Engineer: The surface this nanobody covers is mostly helical, with an adjoining loop, and belongs to a type II peptidyl carrier protein (PCP) from Actinomycetes.

The target sequence is: MSTVSDTAAGSSLEEKVTRIWTGVLGTSGEEGATFIELGGQSVSAVRIATRIQEELDIWVDIGVLFDDPDLPTFIAAVVRTADAAGGEGSGTQ

The starting binder is: QVQLQESGGGLVQAGGSLRLSCTTSGRTDRILLLSWFRQAPGEEREFVGAIFGGDDRTDYADSVKGRFTISRDNAKNTFYLQMNSLKTEDTAVYYCAAWVPSDEDPRELDVYWGQGTQVTVSS

How do they meet?

Analyst: All structures and binding changes here are computed, and none is confirmed by measurement. Numbering is sequential along each chain, with no antibody scheme.

The binder's framework residues Phe37 and Phe47 cover target Ser42, Val43, Val46, Ile62 and Phe66. CDR1 and CDR3 lie along the target's helical stretch from Val43 to Glu54, while CDR2 gathers around target Trp59 and Ile62.

Engineer: What happens with Gly54→Arg in CDR2 and Trp99→Phe in CDR3?

Analyst: The predicted effect is positive, and this design becomes the current lead. Binder Gly54 has no steady contact, whereas arginine reaches target Glu54 to form a salt bridge. Phe99 covers target Val43, Val46 and Arg47, as tryptophan does. The charge pairing may explain the gain, but neither substitution is tested alone.

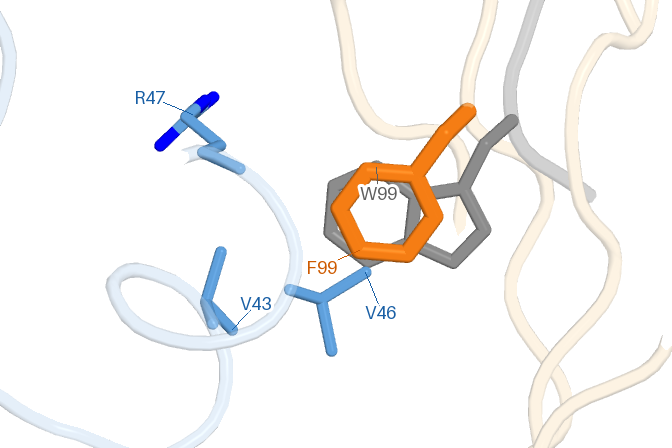
Trp99→Phe is shown with the old side chain in gray, the new one in orange, and target Val43, Val46 and Arg47 in blue. In every panel, a dashed line is a polar contact in that particular model; the text goes by what most predictions agree on, which may be fewer bonds.

Engineer: And Val111→Trp in CDR3?

Analyst: That design is far less likely to bind, by the model. Valine only grazes target Val43 and Arg47, and with tryptophan no reliable bound arrangement emerges. A light contact need not mean there is room for a large ring.

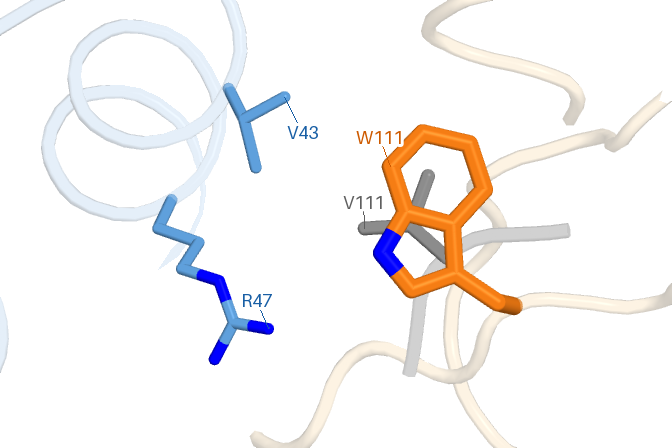
Val111→Trp is shown beside target Val43 and Arg47.

Engineer: What about Arg57→Gly in CDR2?

Analyst: Its predicted effect is negative. Arginine rests against target Trp59, which glycine hardly reaches. Removing the side chain probably uncovers part of that ring and may loosen the binder's backbone.

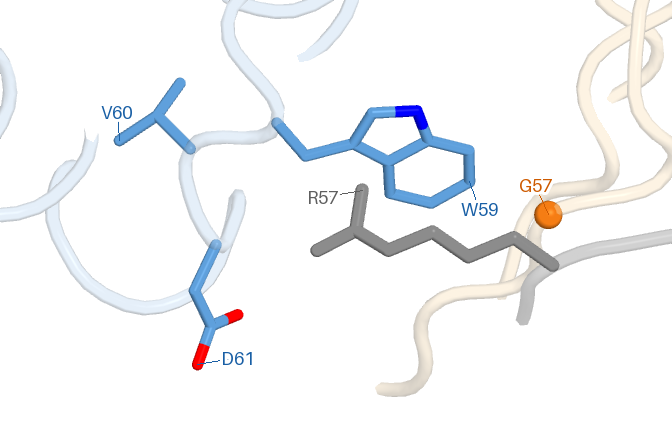
Arg57→Gly appears with target Trp59, Val60 and Asp61.

Engineer: How does Leu32→Phe in CDR1 fare together with Phe99→Val?

Analyst: By the model, binding is less likely. Binder position 32 keeps its contacts with target Thr50 and Glu54. Val99, however, touches target Thr50 in place of Val43, Val46 and Arg47, and binder Arg107 comes near the like charges of target Arg19 and Arg51. Valine may be too short to replace the ring, though the pairing leaves the cause open.

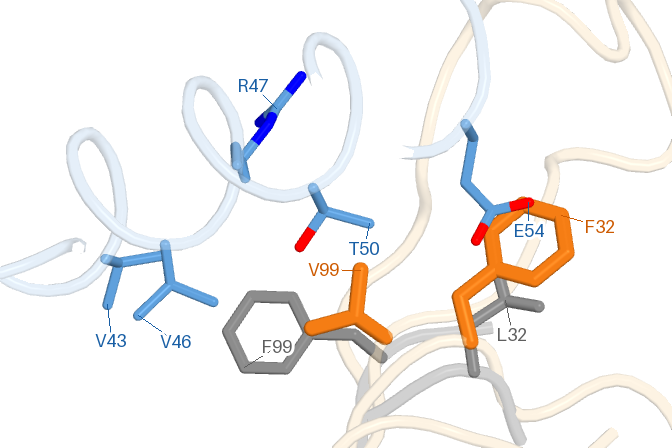
Phe99→Val and Leu32→Phe are shown with target Val43, Val46, Arg47, Thr50 and Glu54.

Engineer: And Leu32→Gln alone?

Analyst: The predicted effect is neutral, so the current lead keeps leucine. Glutamine retains the contact with target Glu54 but loses Thr50, and binder Arg107 approaches the positive target Arg51. Leucine's contact with Thr50 therefore seems dispensable.

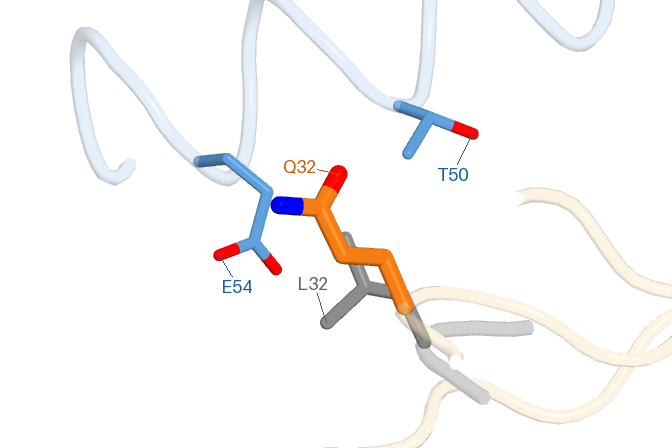
Leu32→Gln is drawn beside target Thr50 and Glu54.

Engineer: What of Leu32→Asn with Asp59→His in CDR2?

Analyst: Here the predicted effect is negative. In the current lead, Leu32 lies against target Thr50 and Glu54, and binder Asp59 hydrogen-bonds to the backbone of target Ile62, despite the nearby negative charge of target Asp61. Losing that bond could outweigh any relief from repulsion, but this design's placement is too uncertain to tell, and either substitution could be responsible.

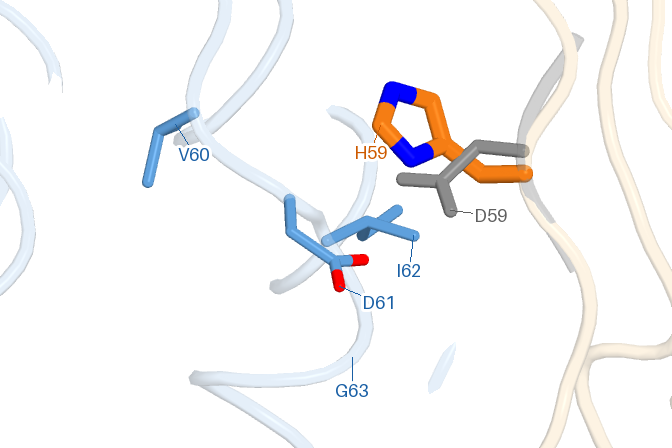
Asp59→His is shown with target Val60, Asp61, Ile62 and Gly63.

Engineer: How about Leu109→Trp in CDR3?

Analyst: The predicted effect is strongly negative. Leu109 makes a backbone hydrogen bond to target Arg47 and sits against target Thr50. With tryptophan, the model finds no convincing complex, perhaps because the bulky ring pushes CDR3 out of position.

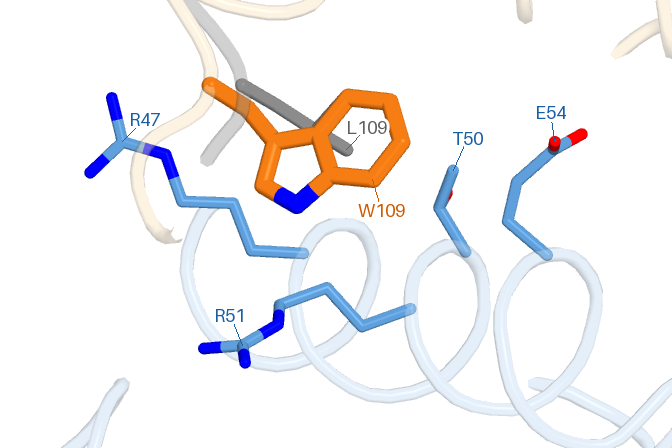
Leu109→Trp appears with target Arg47, Thr50, Arg51 and Glu54.

Engineer: And Arg57→Met combined with Val111→Gln?

Analyst: Binding becomes much less likely, by the model. These replace the arginine on target Trp59 and the valine at the edge of target Val43 and Arg47. A polar amide may suit that edge poorly, but without a dependable structure the contacts cannot apportion the loss.

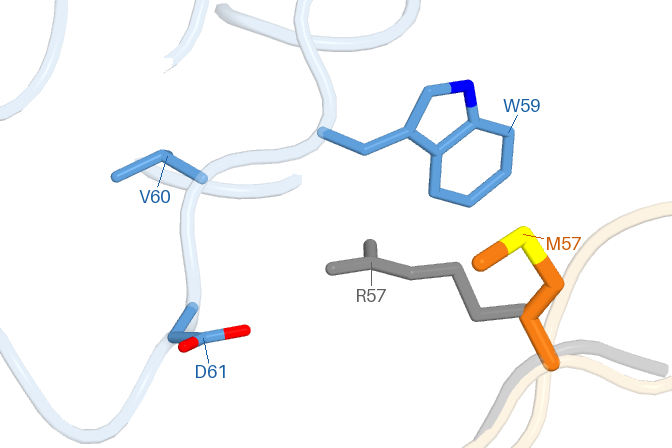
Arg57→Met is shown with target Trp59, Val60 and Asp61, with the variant laid onto the earlier design's pose.

Engineer: What does Leu109→Phe do?

Analyst: It leaves predicted binding about the same, and leucine stays. Phenylalanine preserves the backbone bond to target Arg47 and the contact with Thr50, and adds target Arg51, while binder Phe99 loses its contact with Arg47. The site apparently accepts a single ring, though not tryptophan's fused pair.

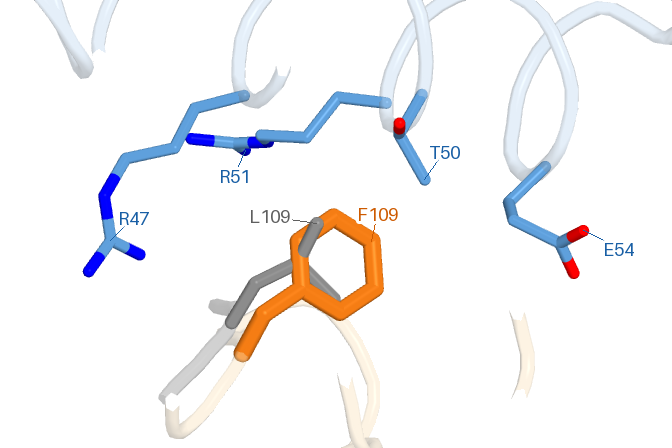
Leu109→Phe is drawn with target Arg47, Thr50, Arg51 and Glu54.

Engineer: And Phe99→Ser?

Analyst: That has a large negative predicted effect. Phenylalanine spans target Val43, Val46 and Arg47, and the serine design cannot be placed with confidence. A small polar side chain presumably leaves this largely hydrophobic patch uncovered.

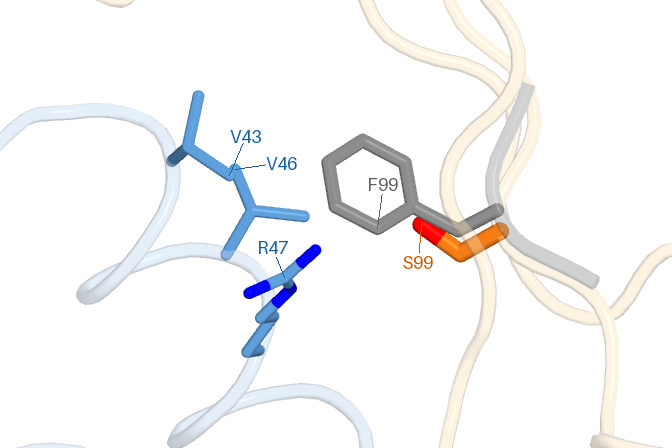
Phe99→Ser is shown beside target Val43, Val46 and Arg47.

Engineer: What about Arg57→Leu with Asp59→Glu?

Analyst: The model makes this design less likely to bind. Leucine still contacts target Trp59. Glutamate lies against target Trp59, Asp61 and Ile62, but loses aspartate's hydrogen bond to the Ile62 backbone while remaining near the like charge of Asp61. The extra packing may not repay that bond, although losing arginine could also contribute.

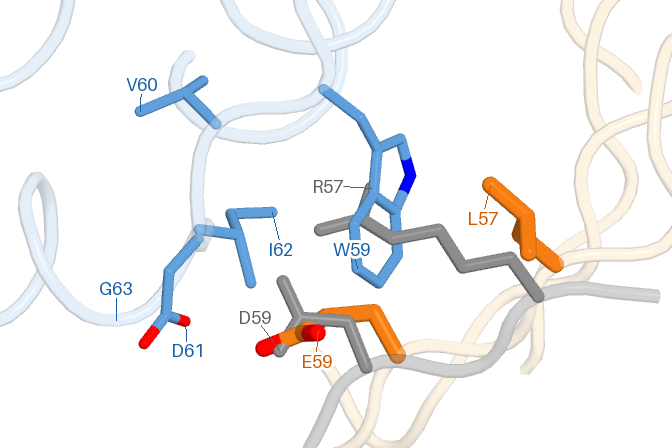
Asp59→Glu and Arg57→Leu appear with target Trp59, Val60, Asp61, Ile62 and Gly63.

Engineer: How do Leu109→Asp and Val111→Tyr fare together?

Analyst: Their predicted effect is sharply negative, and no trustworthy complex results. Aspartate puts a charge where leucine meets target Thr50, and tyrosine adds bulk where valine skims target Val43 and Arg47. Either could be disruptive, and the nearby target arginines do not appear to rescue the design.

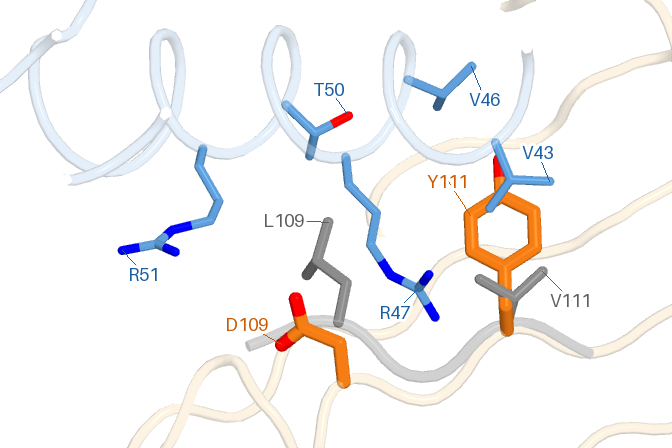
Leu109→Asp and Val111→Tyr are laid onto the earlier design's pose, with target Val43, Val46, Arg47, Thr50 and Arg51.

Engineer: And Asp55→Leu in CDR2?

Analyst: By the model, it is about as likely to bind as the current lead, which stands. Binder Asp55 has no steady contact in that lead. Leucine reaches target Trp59, but binder Arg54 loses its salt bridge to target Glu54, so gain and loss may cancel.

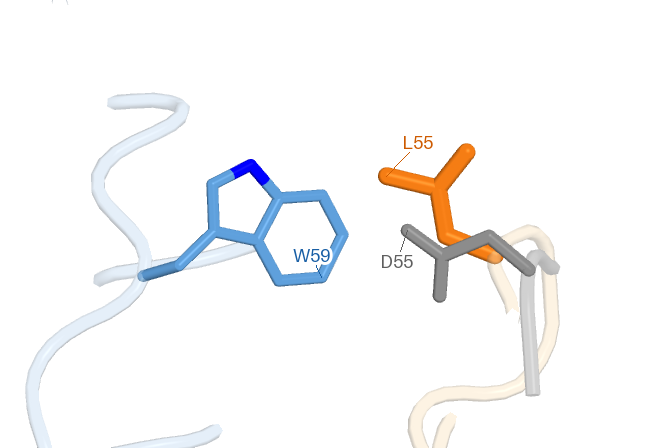
Asp55→Leu is shown beside target Trp59.

Engineer: What happens with Arg57→Ser?

Analyst: The predicted effect is negative. Serine still touches target Trp59, and binder Lys65 gains a salt bridge to target Asp61, so the contacts do not explain the decline. Together with the glycine result, it suggests that arginine's length or charge matters.

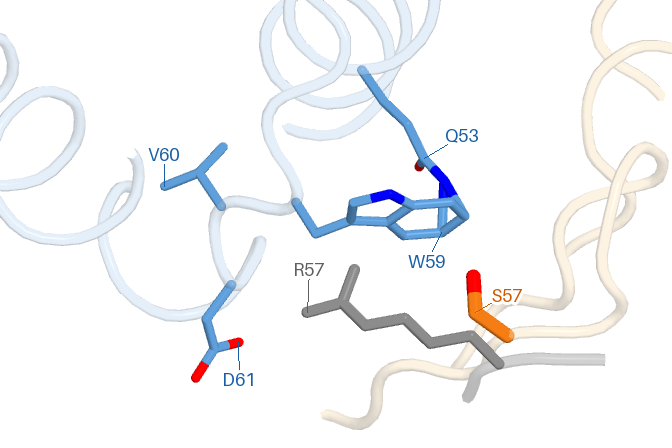
Arg57→Ser is drawn with target Gln53, Trp59, Val60 and Asp61.

Engineer: And Asp55→Asn?

Analyst: This design is more likely to bind, by the model, and becomes the current lead. Unlike aspartate, asparagine settles against target Trp59, and binder Arg54 adds a salt bridge to target Asp57. A neutral, polar side chain may free Arg54 to engage the target's acidic residues. Charge removal alone seems insufficient, since leucine brings no gain.

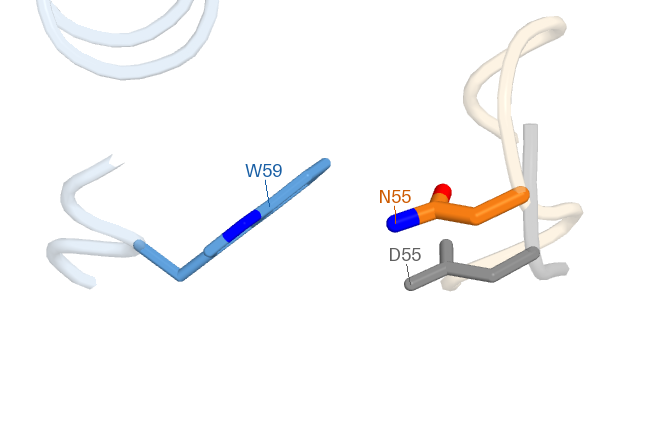
Asp55→Asn is shown beside target Trp59.

Engineer: What about Phe99→Ile with Arg107→Trp, both in CDR3?

Analyst: The pair has a negative predicted effect. Isoleucine keeps target Val46 and picks up Thr50, but gives up Val43 and Arg47. Trp107 contacts target Glu55, shedding arginine's charge conflict with target Arg51 but also its backbone hydrogen bond there. Binder Asp59 now touches target Asp61 as well. Lost aromatic coverage would fit the other results at position 99, but it is not isolated here.

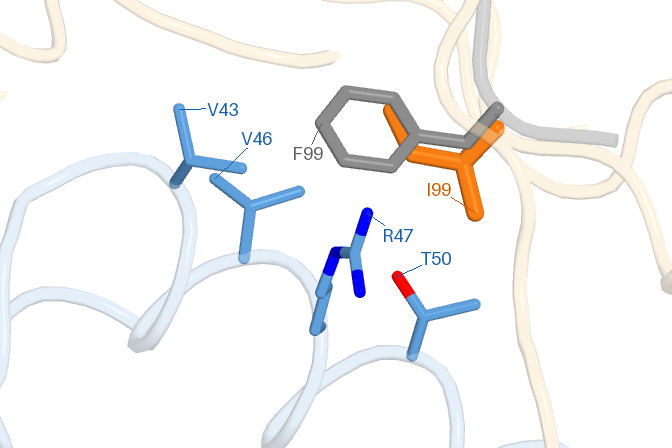
Phe99→Ile appears with target Val43, Val46, Arg47 and Thr50.

Engineer: And Leu33→Thr in CDR1?

Analyst: The predicted effect is positive, making this the current lead. Leucine touches target Val46, whereas threonine sits against target Thr50 and hydrogen-bonds to it. Binder Phe52 gains contact with target Ala49, and binder Arg54 with target Trp59, though binder Arg45 loses a backbone bond to target Ser42. The smaller side chain may let its neighbors settle closer while giving Thr50 a polar partner.

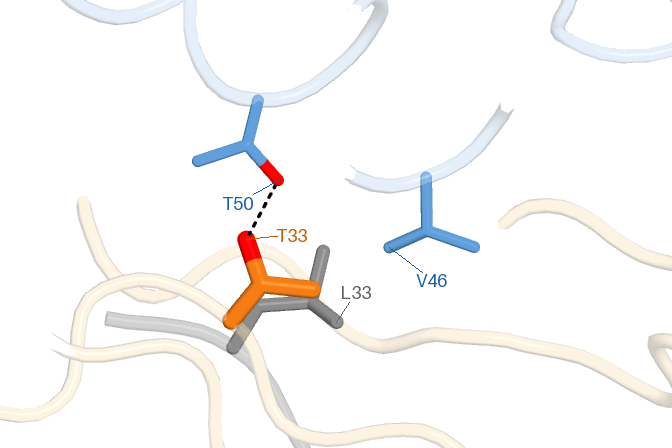
Leu33→Thr is drawn with target Val46 and Thr50.

Engineer: Which design ranks highest overall?

Analyst: The one carrying Leu33→Thr, Gly54→Arg, Asp55→Asn and Trp99→Phe. By the model, it is far more likely to bind than the start, and its interface is predicted with confidence.

Its sequence is: QVQLQESGGGLVQAGGSLRLSCTTSGRTDRILTLSWFRQAPGEEREFVGAIFGRNDRTDYADSVKGRFTISRDNAKNTFYLQMNSLKTEDTAVYYCAAFVPSDEDPRELDVYWGQGTQVTVSS

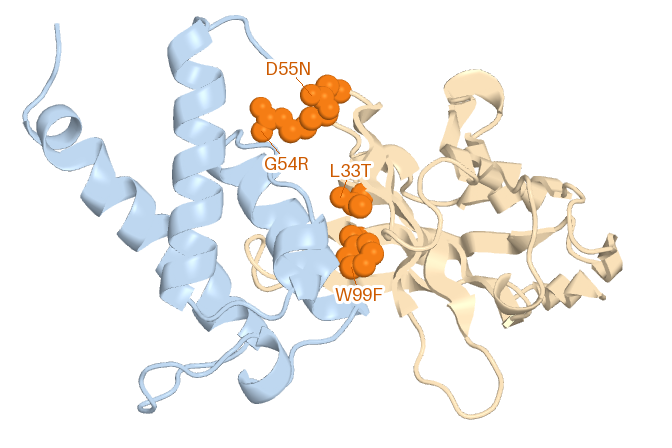
The whole final complex shows the target in pale blue and the binder in pale orange, with side chains that differ from the start as orange spheres.

Engineer: So what does this target want from a binder?

Analyst: Along the helix, the predictions favor an aromatic residue at binder position 99 over target Val43, Val46 and Arg47. They also favor a small hydrogen-bonding threonine at 33, and leucine or phenylalanine at 109, both facing target Thr50. Binder position 32 tolerates glutamine. The binder's Phe37, Phe47, Phe52 and Trp113 supply further packing, though no substitution tests them.

Around target Trp59, the predictions favor arginine at binder position 57 and neutral, polar asparagine at 55. In the best design, binder Arg54 pairs with target Glu54 and Asp57, and binder Asp59 bonds to the target's backbone, though neither is varied alone.

The clearest things to avoid in the binder, by the model, are tryptophan at 109 or 111, serine at 99, and glycine or serine at 57. Valine or isoleucine at 99 and other replacements for Val111 or Asp59 also look unfavorable, but that evidence comes only from paired substitutions.